# Substitutions in a minibinder against a GCN5-related N-acetyltransferase

The target was a GCN5-related N-acetyltransferase from Exiguobacterium.

Target sequence: MEIREAVPTDAARIHDIALTSWMDTYEEIYSERSKAHFVQEAYPQEEVVRAIRTAEEARGEYFNVGLIDGEIVGFIHAIDVEGTWEIVRLYVLPKYQQNGIGRRLIRELELQGASPIEVYVESRNYKARHFLTSYGFKEISETTEEVFGQVEPVTRLQRIY

Starting binder: GRLVSAEEVRSYLEEQVKDPDLSPEDIQELFFEKFPGASLANIAIILIKEMGGPLYPFEARKPSEGQSVSPEFVNRLLKYYVASLKRLERSK

Predicted starting complex, target first:
Amino acid sequence: MEIREAVPTDAARIHDIALTSWMDTYEEIYSERSKAHFVQEAYPQEEVVRAIRTAEEARGEYFNVGLIDGEIVGFIHAIDVEGTWEIVRLYVLPKYQQNGIGRRLIRELELQGASPIEVYVESRNYKARHFLTSYGFKEISETTEEVFGQVEPVTRLQRIY
Amino acid sequence: GRLVSAEEVRSYLEEQVKDPDLSPEDIQELFFEKFPGASLANIAIILIKEMGGPLYPFEARKPSEGQSVSPEFVNRLLKYYVASLKRLERSK
């Protein structure tokens, strides 16, 4: 198991991981139309490349990939916002979610000195909430958010170590 | 609400982050003063694209006339994007 910084040529693989993990995780939360639309409109490779280049050029932005047997199987994107690190994306392919790679992706962020770390997840994403709380995040608040007509409760989780 | 272009948004925010005394919260306030009455859905779509895709899966839904977006969601997107732009500016 290896963790390294993302490079622009990883963008196509990162797109595939995000899409596959999203479709698996949110099957019961979102309609089939919303899922198909996500595939067509989200994570354009150009915009993933831009995010990776931002992380390469700026301290306090963190974009790492996790590899098993030489294959990228997960990634994390986190941003330091005035001393609080926000995990904006964390995806691991479903078949590798029992391998500890998600924990390693967060741990490498912690080794950079990131504390506190925060993340927002849909409150109905029970898999993510269980993973994060088992890692040591605390659920500190919940808000209702409306995005393009869909109203979802969103849980804010915080890790201080 | 008023539609703004991605170029208007990017150009304005890139200029504001050059001032090291402006916090992301300061720039957020200035942003809405600059673009009064702007469509929150339009801004959200721009910011999602600038950050390399959606932050939440429900962000991938196709926007349509009459759909709403909460200010809290837009503010969080703006905060993340501004933090990234400030980091890039410091690295120059």
């Amino acid at each position: 198991m290896e963790i390294r910084e993302a490079v622009p040529t990883d963008a196509a693989r990162i797109h595939d991981i995000a899409l596959t993990s999203w479709m698996d995780t949110y099957e019961e939360i979102y309609s089939e139309r919303s899922k198909a639309h996500f595939v067509q409109e989200a994570y354009p490779q150009e915009e993933v490349v831009r995010a990776i280049r931002t992380a390469e050029e700026a301290r306090g932005e963190y974009f790492n990939v996790g590899l098993i047997d030489g294959e990228i199987v997960g990634f994390i994107h986190a941003i330091d916002v005035e001393g609080t690190w926000e995990i904006v994306r964390l995806y691991v392919l479903p078949k590798y979610q029992q391998n500890g790679i998600g924990r390693r992706l967060i741990r490498e962020l912690e080794l950079q000195g990131a504390s506190p770390i925060e993340v927002y997840v849909e409150s109905r994403n029970y898999k993510a909430r269980h993973f994060l709380t088992s890692y040591g995040f605390k659920e500190i608040s919940e808000t209702t958010e409306e995005v393009f007509g869909q109203v979802e409760p969103v849980t804010r989780l915080q890790r201080i170590y | 609400g008023r539609l703004v272009s991605a170029e208007e948004v990017r150009s304005y925010l890139e200029e504001q982050v050059k001032d090291p005394d402006l916090s992301p919260e300061d720039i957020q306030e200035l942003f809405f003063e600059k673009f009064p009455g702007a469509s929150l859905a339009n801004i959200a779509i721009i910011l999602i694209k600038e950050m390399g895709g959606p932050l939440y899966p429900f962000e991938a839904r196709k926007p349509s006339e009459g759909q709403s977006v909460s200010p809290e969601f837009v503010n969080r997107l703006l905060k993340y994007y501004v933090a990234s732009l400030k980091r890039l500016e410091r690295s120059k």

All structures and outcomes here were computed, and none was tested experimentally.

## The binder's long loop and flanking helices

The first variant, p.Gln67Trp, came out behind the starting design, the initial reference, in the prediction. In the binder's loop, Gln67 had rested against target Phe148 and hydrogen-bonded to its backbone. With tryptophan, the binder could not be placed reliably, so the lost bond and added bulk were only possible explanations.

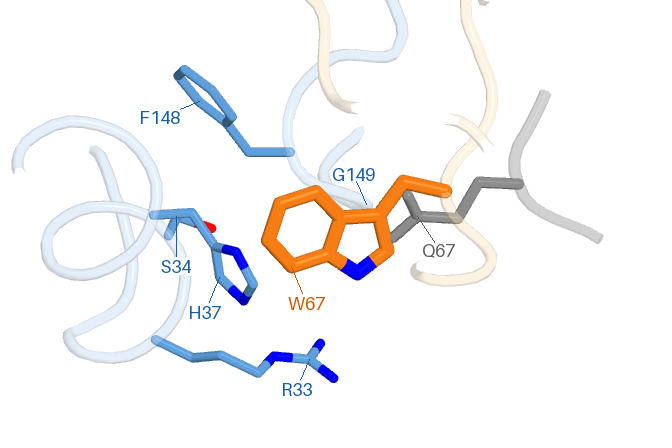
Close-up of p.Gln67Trp, with the old side chain gray, the new one orange, and target residues including His37, Phe148 and Gly149 blue. Only one of the repeated predictions is pictured each time, with dashes for its possible hydrogen bonds; some don't hold up in repeat predictions, and the text doesn't count them.

With p.Met51Leu, in helix 3, the design came out far ahead in the prediction and became the reference. Both residues made a backbone hydrogen bond to target Arg89. The differences lay elsewhere: binder Ala44 gained packing on target Phe148, and binder Tyr56 reached target Glu145 and Val154, while some other loop contacts disappeared. Leucine may have helped indirectly, by changing how the helix and loop sat.

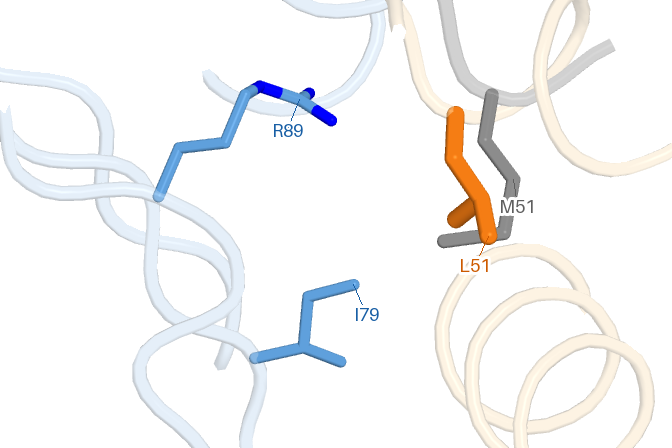
The p.Met51Leu substitution beside target Ile79 and Arg89.

The pair p.Tyr56Thr/p.Tyr80Asn fell far behind this reference. Binder Tyr56 had packed against target Tyr120, Glu122 and Val154 and hydrogen-bonded to Glu145, whereas threonine only grazed the surface. In helix 4, binder Asn80 kept a hydrogen bond to target Glu86 but lost the tyrosine's packing on Glu86 and Val88. Either missing ring could have been responsible.

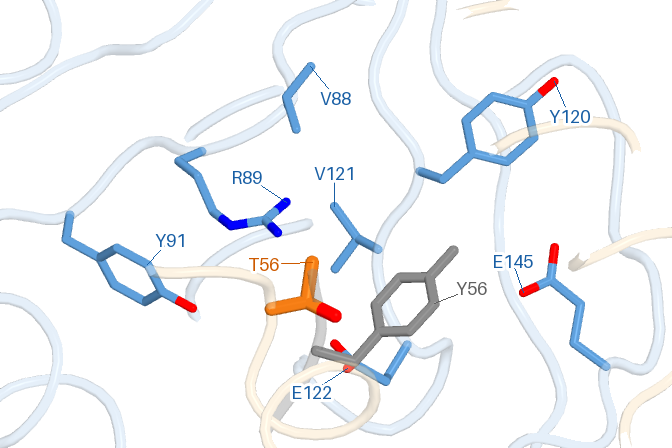
The p.Tyr56Thr substitution near target Tyr91, Tyr120, Glu122 and Glu145.

The loop variant p.Ser68Val also came out far behind in the prediction. Like serine, valine touched target Glu146 and made backbone hydrogen bonds with Phe148 and Gly149, so the local contacts did not explain the result. A beta-branched side chain may have strained this stretch of backbone.

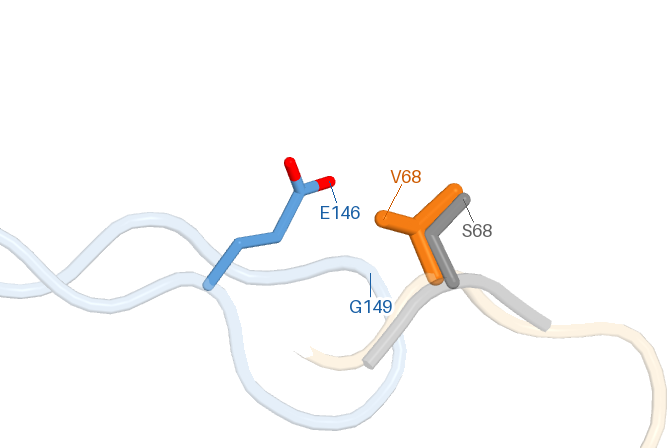
The p.Ser68Val substitution with target Glu146 and Gly149.

In helix 4, p.Arg76Tyr put the design far behind the reference. Binder Arg76 had lain against target Tyr120 and formed a salt bridge with Glu145. The variant had no dependable pose, but a neutral tyrosine could not have supplied that charge pair, a plausible reason for the drop.

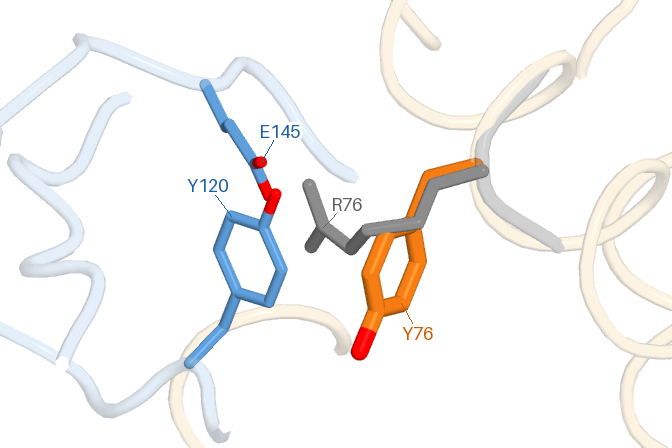
The p.Arg76Tyr variant laid onto the earlier design's pose, with target Tyr120 and Glu145.

Back in the loop, p.Phe58Gly came out behind in the prediction. The ring of binder Phe58 had contacted target Tyr30, Glu122, Val147, Gln150 and Glu152. Glycine made only glancing contact and lost the backbone hydrogen bond to target Glu122. It probably left the site unfilled and the loop more flexible.

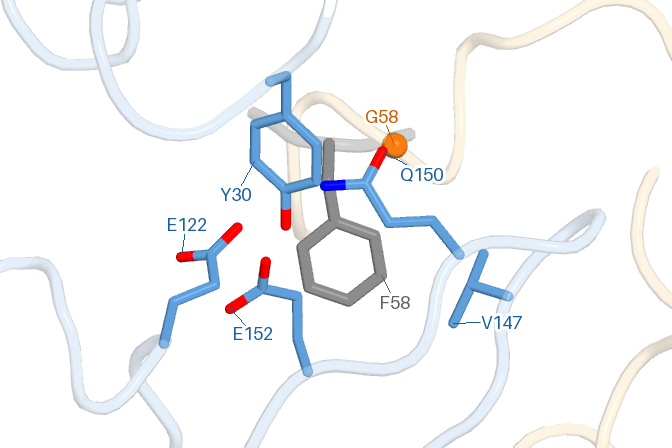
The p.Phe58Gly substitution among target Tyr30, Glu122, Val147, Gln150 and Glu152.

The combination p.Phe58Arg/p.Arg87Asn came out ahead and became the reference, with Leu51 retained. Binder Arg58 preserved most of the ring's packing and added salt bridges to target Glu122 and Glu145, a sensible match for an acidic patch. In helix 4, binder Asn87 gave up a salt bridge to target Asp80 and hydrogen-bonded to the backbones of target Gly60 and Asp80. Neither substitution could be credited alone.

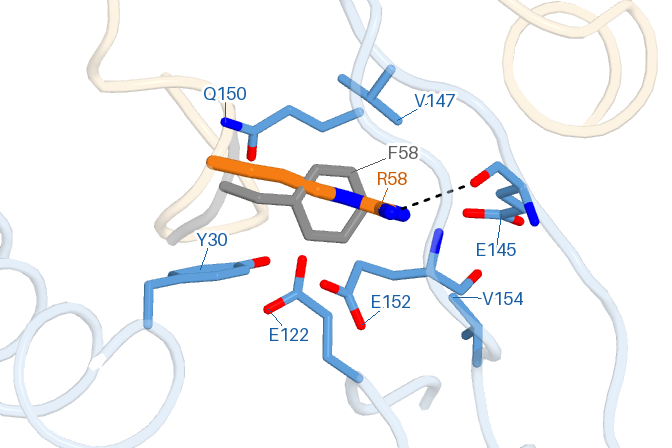
The p.Phe58Arg substitution near target Tyr30, Glu122, Glu145 and Glu152.

## Helix 4 beside target Asp80 and Val81

The prediction placed p.Asn87Phe far behind the updated reference. Phenylalanine had no polar group to replace the bonds from binder Asn87 to the backbones of target Gly60 and Asp80. Arginine had also offered a polar partner here, suggesting a need for one, although the variant's pose was too uncertain to inspect.

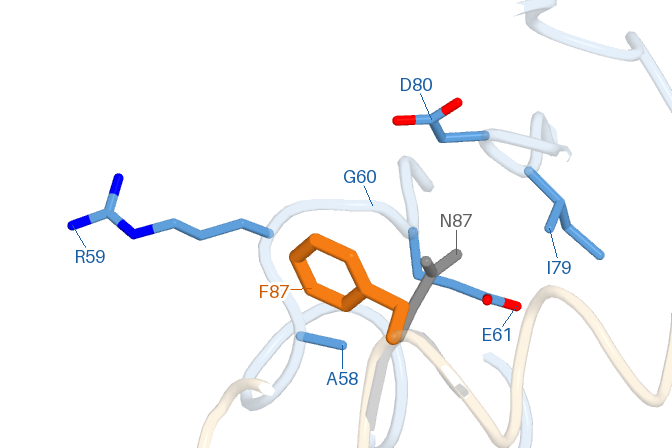
The p.Asn87Phe variant laid onto the earlier design's pose, near target Gly60 and Asp80.

One helical turn away, p.Ala83Phe came out behind. Binder Ala83 had sat against target Val81, and the ring extended that contact to Glu82. However, target Glu82 lost its packing with binder Pro24 and its salt bridge with binder Arg90, and ended up near the like-charged binder Glu25. The extra bulk seemed to cost more than it added.

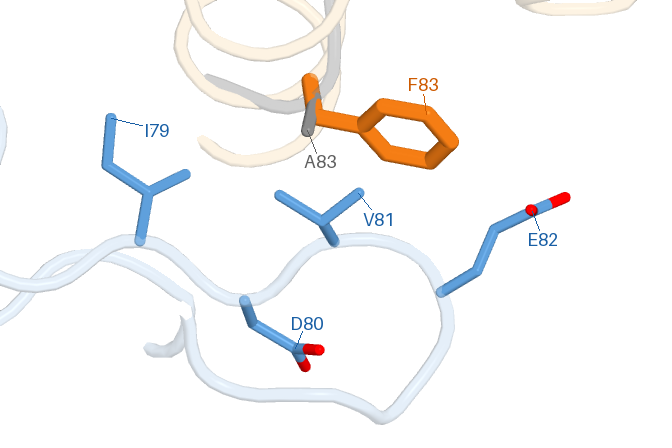
The p.Ala83Phe substitution beside target Ile79, Asp80, Val81 and Glu82.

## Along the target's strands

The variant p.Tyr56Glu came out level in the prediction, leaving the reference unchanged. The tyrosine's packing on target Tyr120 and Glu122 vanished, and the new carboxylate sat close to that same glutamate. The contacts did not explain why this was tolerated, but the ring was evidently dispensable in this background.

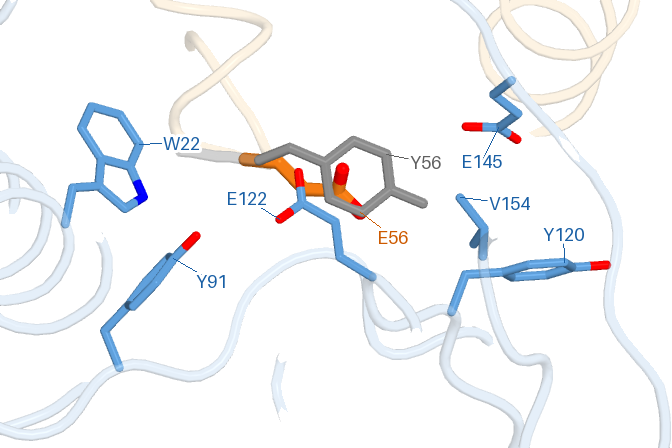
The p.Tyr56Glu substitution near target Tyr120, Glu122 and Glu145.

With p.Phe73Tyr, the design roughly tied with the reference, which stayed in place. Either ring at this helix 4 position lay against target Glu145 and Val147, so the added hydroxyl appeared to matter little. A new hydrogen bond from binder Asn87 to target Glu61 brought no net advantage.

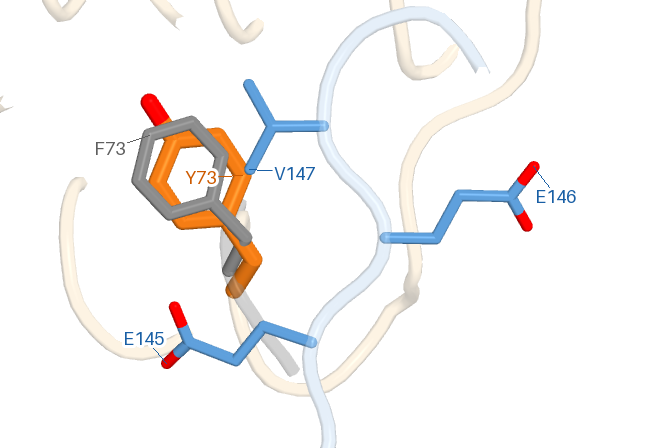
The p.Phe73Tyr substitution against target Glu145, Glu146 and Val147.

Just after helix 3, p.Gly52Tyr came out behind in the prediction. Glycine had hardly met the target, while tyrosine packed against its Val88 and Arg89 and made a backbone hydrogen bond to the latter. In exchange, binder Leu51 and Gly53 lost their backbone bonds to target Arg89, and binder Leu55 left target Val88. Glycine probably allowed the turn that positioned those neighbours.

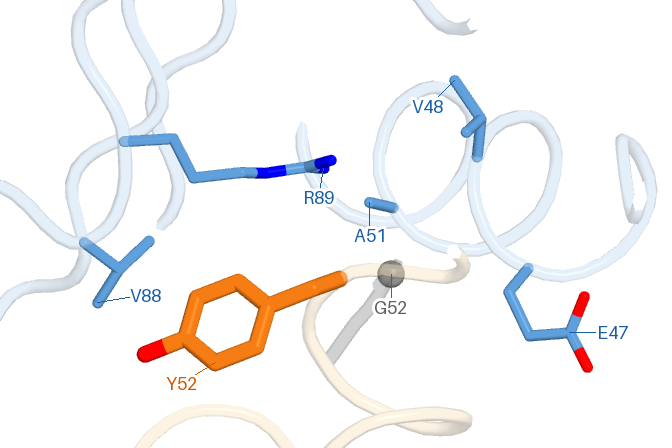
The p.Gly52Tyr substitution near target Glu47, Val48, Val88 and Arg89.

## Around the target's helices and adjoining loops

The double variant p.Leu55Ile/p.Arg61Ala finished even with the reference and was not kept. Isoleucine reproduced the leucine's packing on target Val88 and its backbone hydrogen bond to target Tyr91. Binder Arg61 had only brushed the target, as did alanine, so there was apparently little to lose.

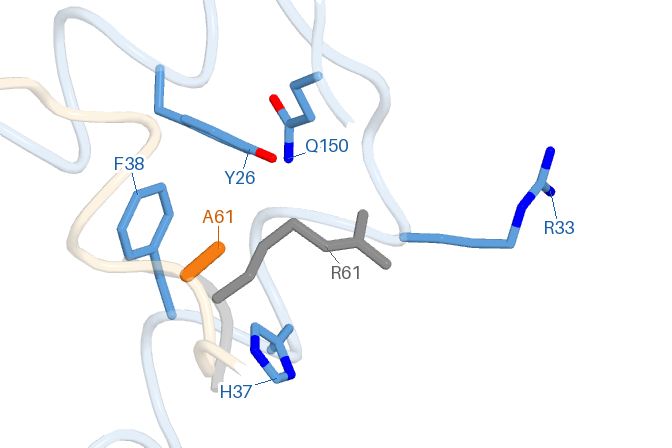
The p.Arg61Ala substitution near target Tyr26, His37, Phe38 and Gln150.

The loop substitution p.Ala60Phe came out neither ahead nor behind in the prediction. Binder Ala60 had touched target Trp22 and Phe38, and the ring additionally reached Leu19 and Tyr43. This hydrophobic patch had room for a larger residue, but filling it gave no predicted benefit, and alanine stayed.

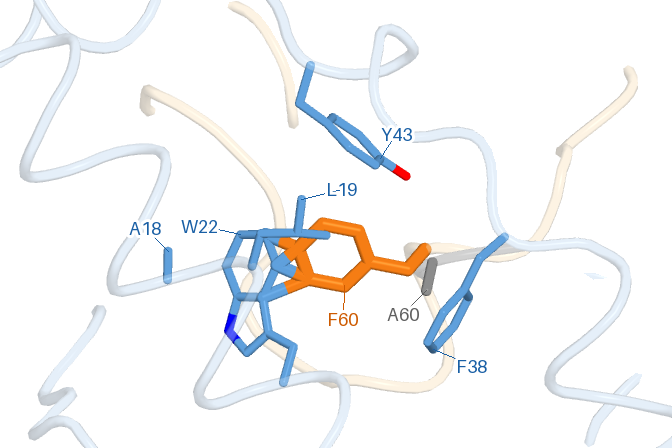
The p.Ala60Phe substitution among target Leu19, Trp22, Phe38 and Tyr43.

The pair p.Pro57Ser/p.Ala60Phe likewise came out level and was set aside. Serine kept the proline's backbone hydrogen bond to target Trp22 but lost its packing on Trp22 and Tyr26. This time binder Phe60 contacted only the same residues as alanine. The proline ring seemed unnecessary, at least in this combination.

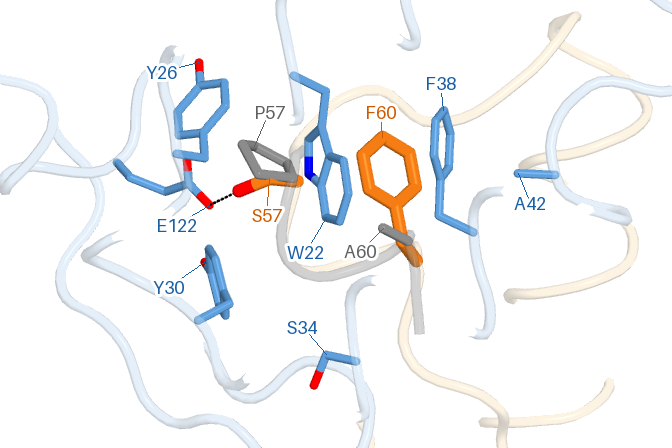
The p.Pro57Ser/p.Ala60Phe pair near target Trp22, Tyr26 and Phe38.

At the end of helix 4, p.Ser91Asp left the design on a par with the reference and was not adopted. Both residues touched target Ala58 and hydrogen-bonded to the backbone of Arg59, which probably made them interchangeable. Binder Arg90 lost its salt bridge to target Glu82 without an evident penalty.

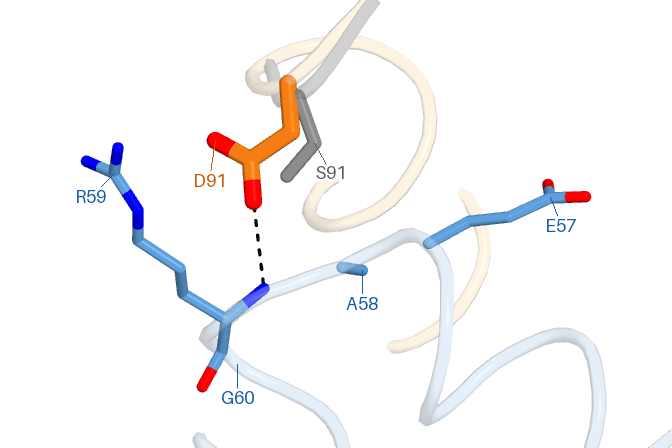
The p.Ser91Asp substitution beside target Glu57, Ala58, Arg59 and Gly60.

The prediction put p.Pro57Ser/p.Arg58Phe level with the reference, which again stood. Restoring phenylalanine removed the salt bridges to target Glu122 and Glu145 but kept the site filled. Those glutamates gained hydrogen bonds from binder Ser57 and Tyr56, respectively, perhaps in compensation. A positive charge at binder position 58 was therefore not essential here.

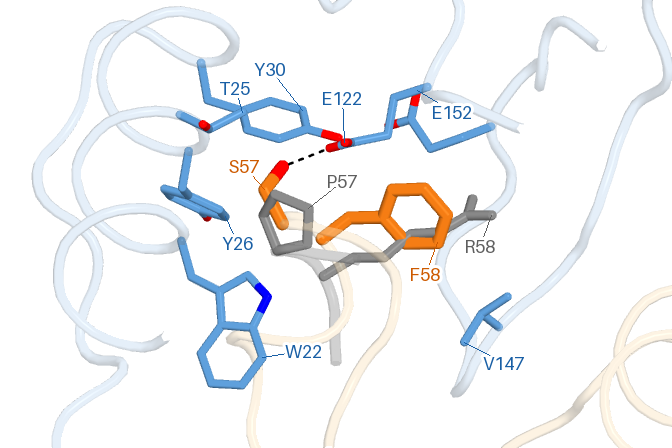
The p.Pro57Ser/p.Arg58Phe pair near target Thr25, Tyr26, Tyr30, Glu122 and Val147.

With p.Leu51Gln/p.Tyr56Met, the design came out far behind in the prediction. Binder Gln51 lost the backbone hydrogen bond to target Arg89, Met56 found no consistent partner, and binder Pro54, Arg58 and Ala60 each lost some packing. The earlier tolerance of glutamate at binder position 56 cast suspicion on Gln51, but neither substitution was tested alone.

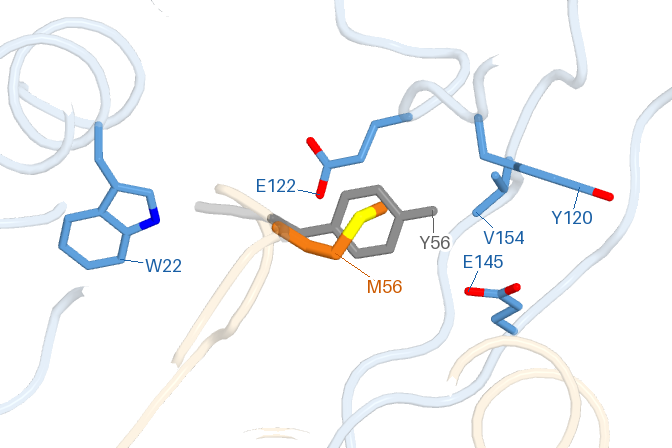
The p.Tyr56Met substitution near target Tyr120, Glu122 and Glu145.

## The interface as a whole

The best design carried p.Met51Leu/p.Phe58Arg/p.Arg87Asn. It came out far ahead of the start in the prediction, with a confidently modelled interface.

Final binder: GRLVSAEEVRSYLEEQVKDPDLSPEDIQELFFEKFPGASLANIAIILIKELGGPLYPREARKPSEGQSVSPEFVNRLLKYYVASLKNLERSK

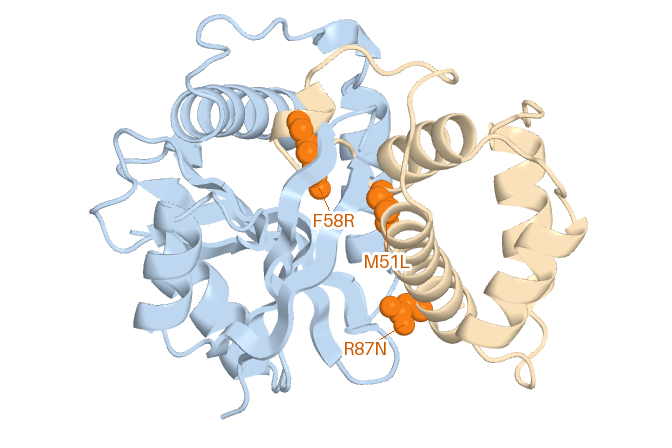
The final complex, with the target pale blue, the binder pale orange and the side chains that differ from the start as orange spheres.

The predictions favored a binder that surrounded target Phe148 with its own Ala44, Ile45, Ile48, Pro63, Gln67 and Val69. Backbone hydrogen bonds tied binder Ser68 and Ser70 to that same target segment, and binder Leu51 and Gly53 to target Arg89. Helix 4 supplied Arg76 for target Glu145, and Tyr80 for target Glu86 and Val88.

On the binder, they preferred leucine at 51, glycine at 52, a large residue such as arginine or phenylalanine at 58, a small one at 83, and a hydrogen-bonding one such as asparagine at 87. Positions 55, 57, 60, 61, 73 and 91 tolerated the replacements tried, and 56 accepted glutamate.

They disfavored emptying binder position 58, putting valine at 68, and the aromatic replacements tried at 52, 67, 76, 83 and 87. The binder pairs Thr56 with Asn80 and Gln51 with Met56 were also best avoided. Overall, the predictions favored preserving hydrogen bonds and a close fit over adding bulk.